# Redesigning a minibinder against a DUF1877 family protein

The target was a DUF1877 family protein from Pseudomonadota: MIAQYLLVDNNTLQQLKNCPDNARFEQLEALTQKADDGDLVDLGKLWDVLHFALTEKSATTPVPNSALSEFVVGVETFSDDEDGDFIAFCEWSQVIEIADALGQVNFSKRLDKMLMKQLRQQKIFPNGIWQGKKQALDKELLASFQELRDLYDKAVDTGANIVVSIC

The starting binder was: SRREERRSSEFREMKRELKRNHKKFRELRSEFGEDRKDATEFARLFYEMMKSGKVVISALREMFRLFKKMSPDEREELLKLLRYLLR

Co-folded model of the target and the binder:
Amino acid sequence: MIAQYLLVDNNTLQQLKNCPDNARFEQLEALTQKADDGDLVDLGKLWDVLHFALTEKSATTPVPNSALSEFVVGVETFSDDEDGDFIAFCEWSQVIEIADALGQVNFSKRLDKMLMKQLRQQKIFPNGIWQGKKQALDKELLASFQELRDLYDKAVDTGANIVVSIC
Amino acid sequence: SRREERRSSEFREMKRELKRNHKKFRELRSEFGEDRKDATEFARLFYEMMKSGKVVISALREMFRLFKKMSPDEREELLKLLRYLLR
């Protein structure tokens, strides 16, 4: 499962909301293929480890009223169908709240606290991520965190919404 | 391909867990939604003021930070003022 984050304006967000559930992922993929480089972030398989580093919980564990969780998994889904694709969004007002909360995070300090055995114990995706070197993982997570932070900052500055897919 | 991974049976259960967690988030958030409601209204009013040329985007972050430090009564008075200025 790969996580991607796309800046969209209000018209595009509304088009995605009106899209049939079985067509939304394909429409989103078409949008990502046309997106400017600065409007798309691809976290690959690092989304669950990033979520754990920020919240001490897997993305599969509820973390209510957490901007740090919403940063990774979005605020709302387009559909309640449990068998559908995971596609979520943050509206601009939510993007502003998330970006403000993330501005107060010392991410390097959170990475220093994180242990590879915790990833194993909590079964953090992808399976076996805890078998690699911590320093290499920290470097990837720092880069991914900063890329996603920059996307949220751009969304704030341009009045954009963010669409998240984890598929 | 991403489409093939999307249809993999091994990822199907993880998609279900993510969706269930978001449903639980929505239920819990409705219980604590008042603070977010004020922030949503502030952002909406700021956007309208920006469209009408009354503020610039560079002021948003500091104004939002100050708004979040306000008491509920102070927030309501500011929101009333912003609504008045947009008339």

Every structure and binding outcome here came from prediction, and none was measured.

## Along the binder's second helix

We began with Lys37→Glu; relative to the starting design, our baseline, predicted binding deteriorated. The lysine had made no steady contact, yet the variant could not be placed confidently. Its neighbour Arg36 paired with the target's Glu70 and Glu97, so perhaps negative charge was unwelcome nearby.

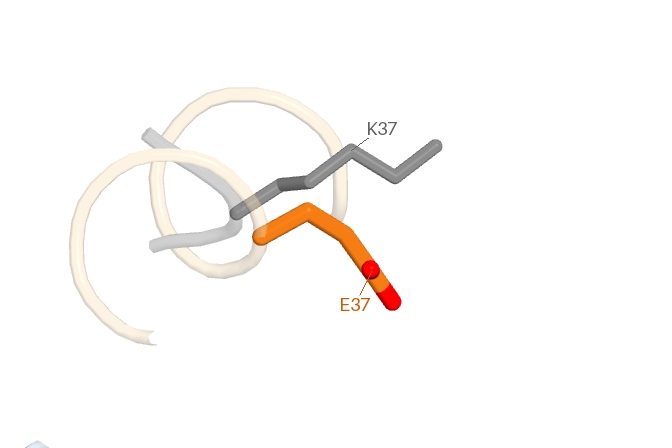
Lys37→Glu, with no target residue near enough to draw; close-ups show old side chains in gray, new ones in orange and target residues in blue. The close-ups each come from a single predicted structure, whose polar contacts are dashed; a bond that most other predictions lack is treated as absent in the text.

With Leu18→Asn, predicted binding weakened. The leucine had nestled against the target's Trp47, Ala59, Phe86 and Ile166, and with asparagine no reliable pose emerged. That greasy pocket probably offered a polar amide little in return for shedding its water.

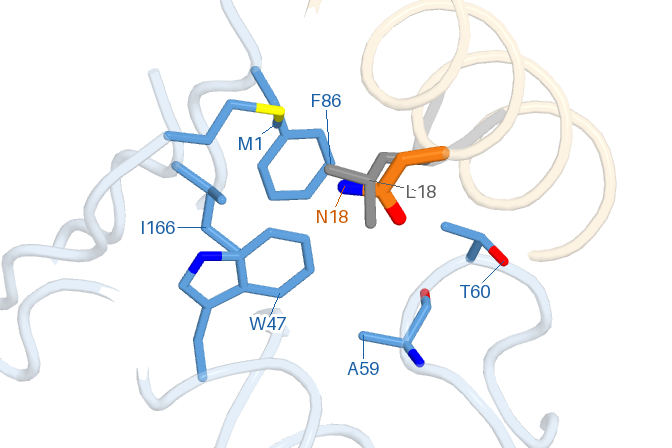
Leu18→Asn beside the target's Trp47, Ala59, Phe86 and Ile166.

Once Arg16→His was made, the modelled interaction was essentially preserved. Histidine still lay against the target's Glu82 and replaced the salt bridge to Asp83 with a hydrogen bond, while the binder's Arg20 lost its bridge to Glu82. Apparently these ion pairs were negotiable. We kept arginine.

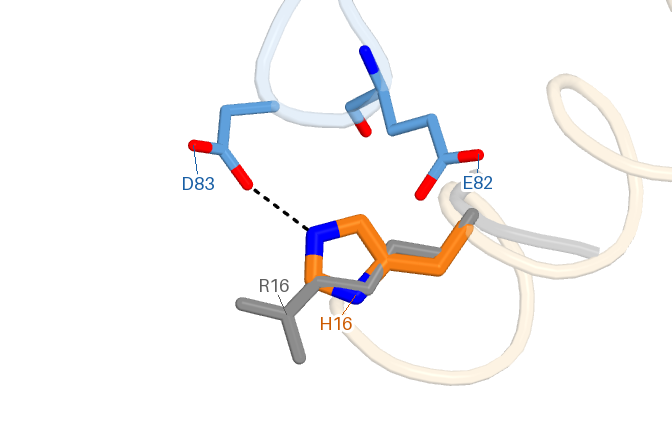
Arg16→His beside the target's Glu82 and Asp83.

Next came Phe25→Arg; relative to the baseline, predicted binding improved. Phenylalanine had rested on the target's Pro62, Val63 and Pro64, whereas arginine hydrogen-bonded to Ser69. Although the binder's Lys19 lost a bond to the target's Ser79 backbone, the result suggested that this loop did not need an aromatic partner. This variant became the baseline.

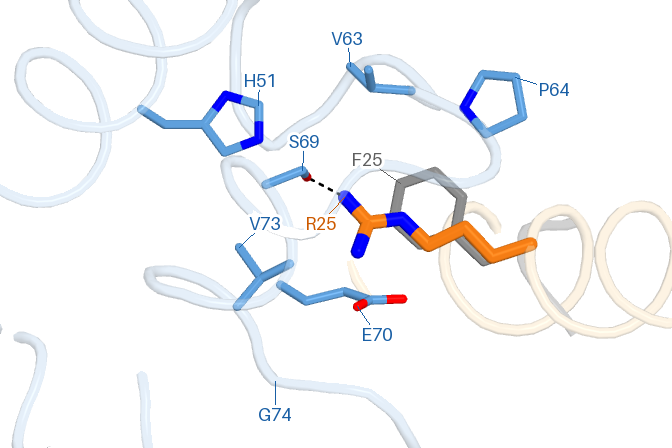
Phe25→Arg near the target's Val63, Pro64 and Ser69.

With Lys24→Ile, predicted binding weakened sharply. Lysine had leaned on the target's Pro62, and the variant had no dependable pose. A branched, rigid side chain may have fitted poorly where a flexible one could bend toward water, though that contact alone hardly explained so large a loss.

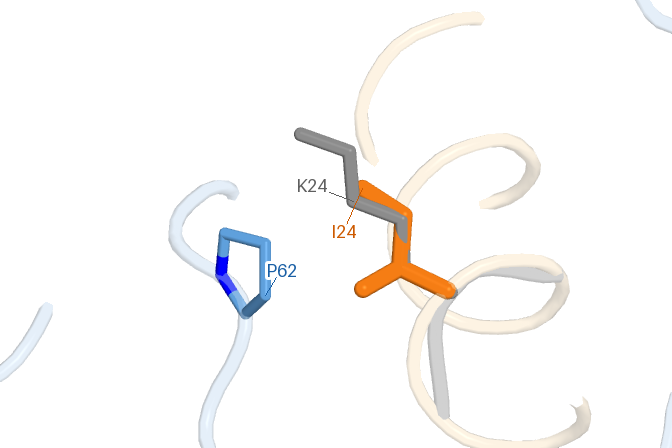
Lys24→Ile beside the target's Pro62.

## The third helix and the target's Thr60 loop

Once Ile57→Leu was made, the computed interaction stayed much as it was. Isoleucine had touched the target's Asp157, and leucine found no steady partner. The binder's Tyr47 picked up Asp157 instead, while its Arg36 lost the bridge to the target's Glu70. These shifts may have cancelled out, and isoleucine stayed.

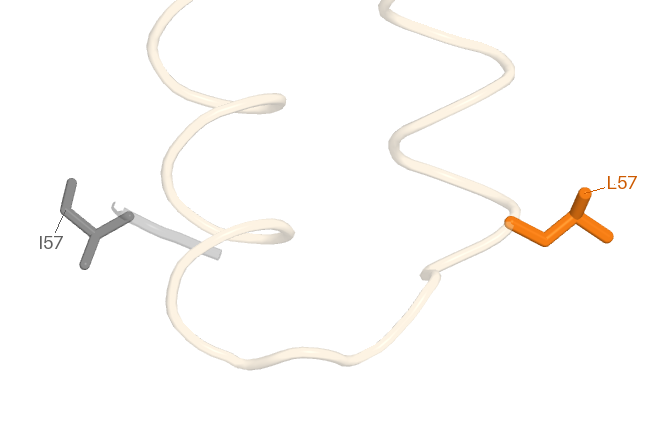
Ile57→Leu, with the old binder laid onto the new pose and no target residue near enough to draw.

Then came Glu17→Ile + Thr40→Ala; against the baseline, predicted binding improved. Position 17 lay against the target's Thr60 both before and after, and position 40 still only grazed Ser93. Elsewhere, the binder's Arg2 gained the target's Gln4 and Phe25, while its Lys68 lost a salt bridge to Asp100.

Isoleucine could suit threonine's methyl group and spared an acidic target another negative charge, while alanine generally favors helices. We could not separate their contributions, and both were carried forward.

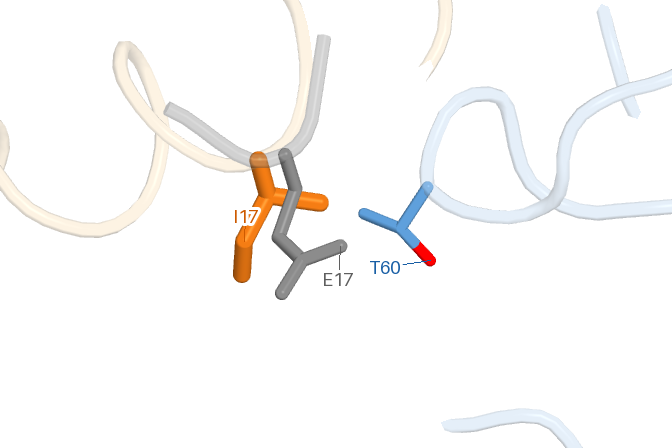
Glu17→Ile beside the target's Thr60.

With Asn21→Tyr + Arg25→Asn, predicted binding weakened. Asn21 had hydrogen-bonded to the backbone of the target's Ala59 and Thr60; tyrosine merely rested on Thr61 and Pro62. Arg25 had by now settled against the target's Pro62 and Val63, which asparagine only brushed. Losing those backbone bonds was a plausible cost, but either replacement could have been responsible.

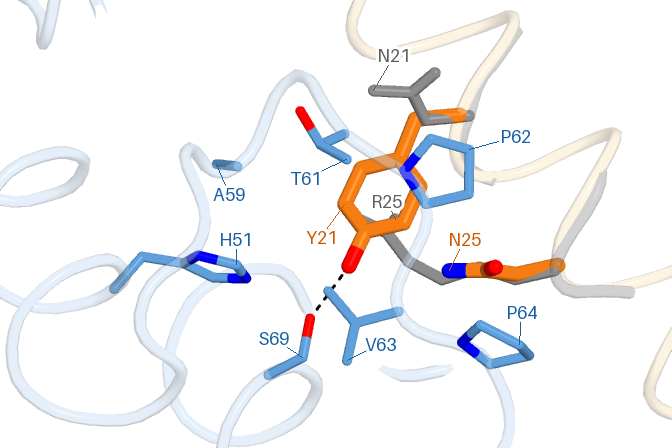
Asn21→Tyr + Arg25→Asn along the target's Ala59, Thr61, Pro62, Val63 and Pro64.

Once Arg25→Tyr + Phe64→Met was made, the modelled interaction was badly undermined, leaving no trustworthy pose. Arg25 had lain on the target's proline-bearing loop, and Phe64 on its Ile96 and Glu97. Tyrosine brought back a ring where removing one had helped, and methionine gave up a broad, flat surface. Either could have hurt.

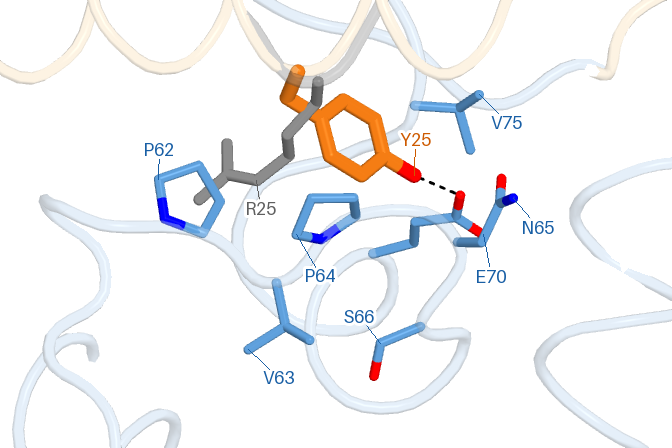
Arg25→Tyr near the target's Pro62, Val63 and Pro64.

We turned to Arg61→Leu + Arg65→Asn; relative to the baseline, predicted binding deteriorated. Arg61 had formed salt bridges with the target's Asp153 and Asp157, whereas leucine kept only the contact with Val156. At position 65, a bridge to the target's Asp100 became a hydrogen bond. The binder's Lys68 regained Asp100, but this acidic patch seemed to miss the positive charge.

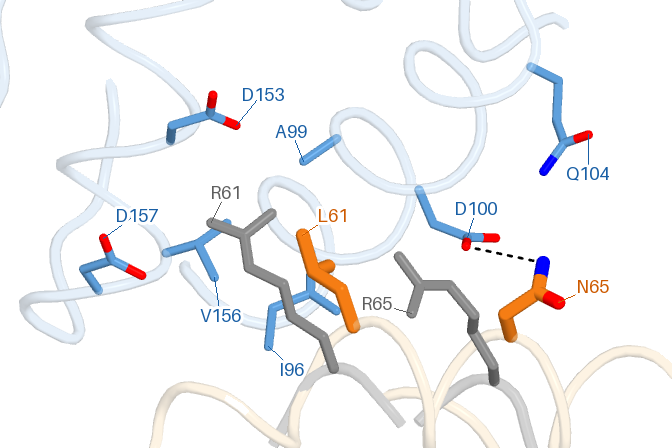
Arg61→Leu + Arg65→Asn facing the target's Asp100, Asp153, Val156 and Asp157.

## The first helix, the Trp47 pocket and the Trp92 patch

With Arg2→Ser + Arg6→Lys, predicted binding held steady. Arg2 had reached the target's Ile2, Gln4, Phe25 and Ser165, while Arg6 had touched Phe25 and Cys167 and paired with Asp85. Neither new residue kept a steady contact. So a busy-looking first helix apparently contributed little. The baseline kept both arginines.

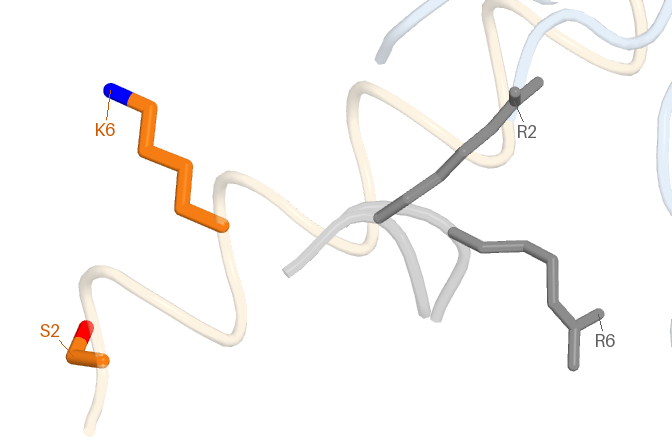
Arg2→Ser + Arg6→Lys, with the old binder laid onto the new pose and no target residue near enough to draw.

Once Leu18→Tyr was made, the computed interaction was undermined. Tyrosine still met the target's Trp47, Ala59 and Phe86, but exchanged Ile166 for Thr60. Taken with the asparagine result, this suggested a pocket that preferred a compact, wholly nonpolar side chain.

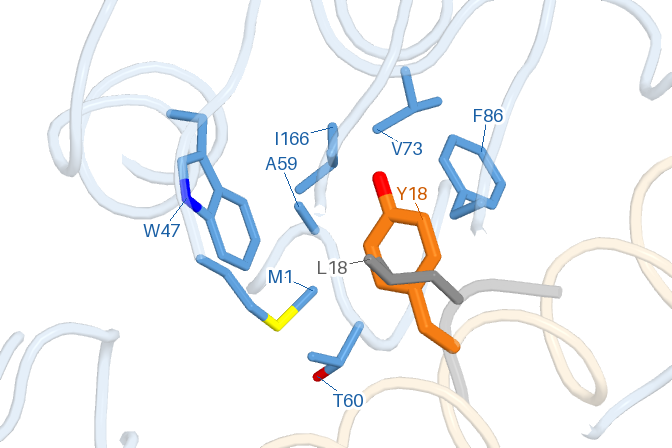
Leu18→Tyr among the target's Trp47, Ala59, Thr60, Phe86 and Ile166.

Next was Ala43→Lys + Lys68→Asp; against the baseline, predicted binding deteriorated steeply, and the binder's placement became uncertain. Ala43 had sat against the target's Trp92 and Ser93, where lysine may have lacked room. Lys68 had paired with the target's Glu97, which aspartate would tend to repel. The pair could not tell us which mattered more.

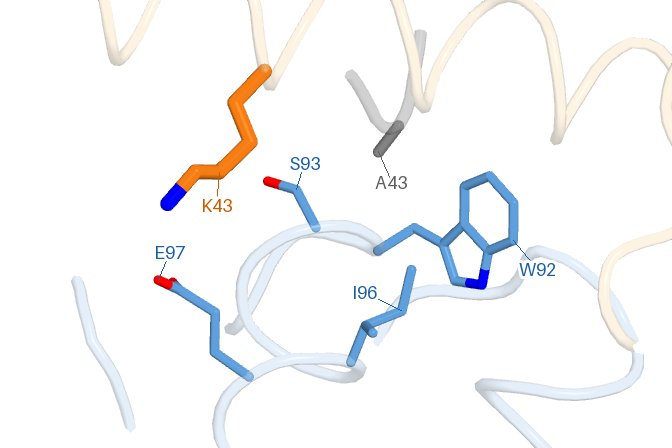
Ala43→Lys near the target's Trp92, Ser93, Ile96 and Glu97, with the variant laid onto the earlier design's pose.

With Arg2→Tyr + Leu18→Arg, predicted binding weakened. Tyr2 kept none of arginine's contacts. Arg18 abandoned the hydrophobic pocket for a salt bridge with the target's Asp85, and the pose shifted. Since Arg2 had seemed dispensable and other replacements of Leu18 had hurt, the vacated pocket was the likelier cause.

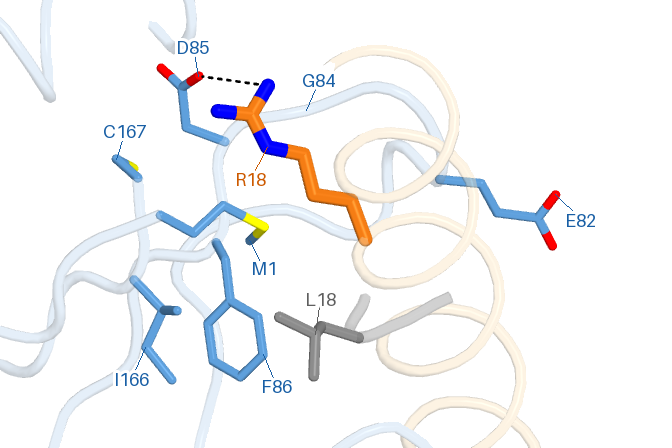
Leu18→Arg near the target's Asp85, Phe86 and Ile166.

## The target's surface from Pro62 to Thr77

Once Arg29→Leu + Phe46→Glu was made, the modelled interaction was severely undermined, with no convincing pose. Arg29 had paired with the target's Glu70 and hydrogen-bonded to the Val75 backbone, neither of which a leucine side chain can do. Phe46 had only skimmed the target's Trp92, but glutamate there might have disturbed the binder's own fold. The two effects remained entangled.

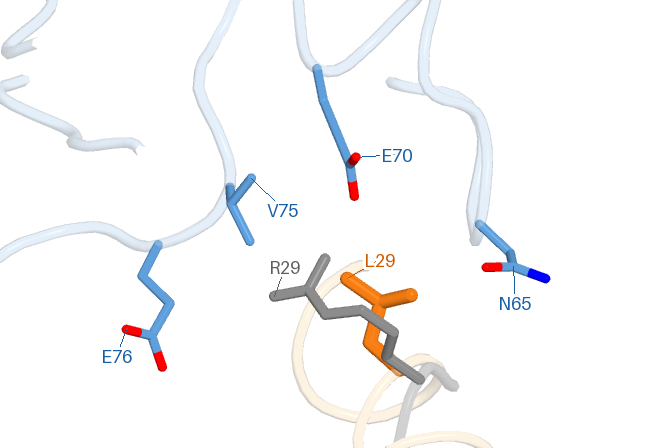
Arg29→Leu beside the target's Glu70 and Val75.

Then we had Arg25→Asp; relative to the baseline, predicted binding improved. Arginine had lain against the target's Pro62 and Val63, and aspartate touched Pro64. Meanwhile the binder's Lys15 regained the target's Met1, its Arg2 lost Gln4 and Phe25, and its Arg7 came close to the like-charged Lys45 of the target. These contacts did not explain the gain. Opposite charges had each helped here, so simple charge pairing was unlikely. Aspartate entered the baseline.

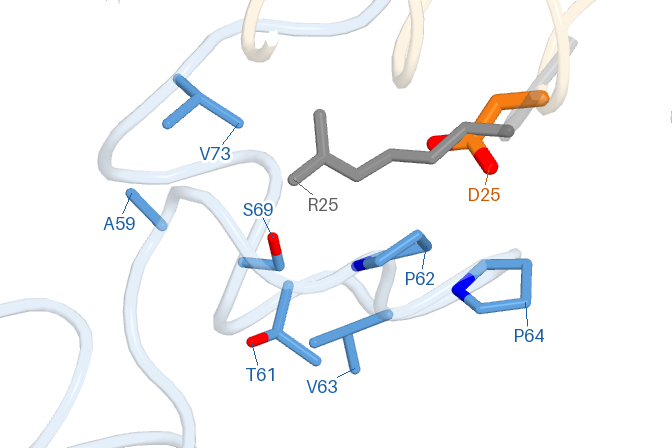
Arg25→Asp beside the target's Pro62, Val63 and Pro64.

With Phe11→Tyr + His22→Asn, predicted binding improved. Phe11 had touched the target's Met1 and Phe125; tyrosine kept Met1, met Cys167 in place of Phe125 and hydrogen-bonded to Asp85. His22 had bonded to the backbone of the target's Val73 and Val75 and reached Phe86. Asparagine bonded to the Val75 and Thr77 backbone instead, lying along Glu76 and Thr77.

The target's Asp85 also traded the binder's Lys15 for Arg6, and the close approach of like charges disappeared. Well-placed hydrogen bonds may have helped, but neither replacement could be credited alone. Both were kept.

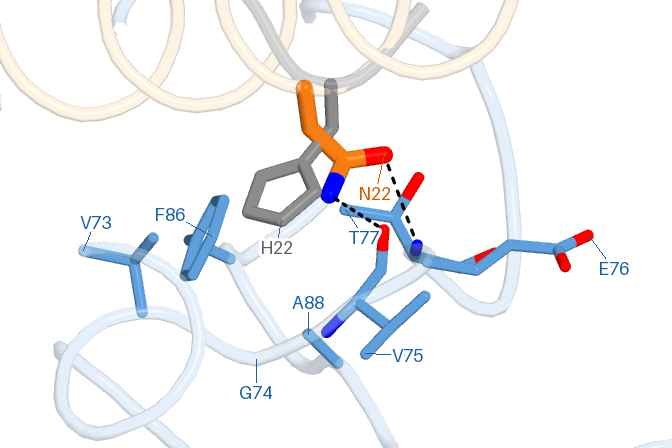
His22→Asn near the target's Val73, Val75, Glu76, Thr77 and Phe86.

## What this target wants

That variant was the best overall, with a confidently modelled interface and far better predicted binding than the start. It carried Phe11→Tyr + Glu17→Ile + Phe25→Asp + His22→Asn + Thr40→Ala.

Its sequence was: SRREERRSSEYREMKRILKRNNKKDRELRSEFGEDRKDAAEFARLFYEMMKSGKVVISALREMFRLFKKMSPDEREELLKLLRYLLR

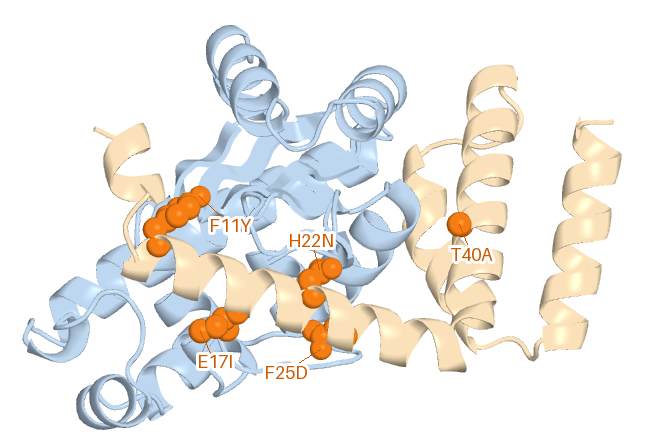
The final complex, with the target in pale blue, the binder in pale orange and side chains that differ from the start as orange spheres.

So what did the predictions favor? Most clearly, they favored leucine at binder position 18, in the pocket formed by the target's Trp47, Ala59, Phe86 and Ile166. They preferred a polar residue to phenylalanine at 25, with aspartate best, and lysine to isoleucine at 24.

On evidence from paired replacements, they favored small amides at 21 and 22 to bond with the target's backbone, tyrosine at 11 to reach its Asp85, and isoleucine at 17 against its Thr60. Alanine at 40 and 43 and phenylalanine at 46 and 64 suited the region around the target's Trp92 and Ile96. Positive charges at 29, 61, 65 and 68 matched its acidic residues. Binder positions 2, 6, 16 and 57 tolerated the changes that left their predicted binding level, and looked less critical.

The predictions argued against polar or bulky residues in the leucine pocket, acid at 37 and, less certainly, crowding position 43 or stripping positive charge from opposite the target's carboxylates. They favored keeping the pocket filled and the charges complementary over simply adding contacts.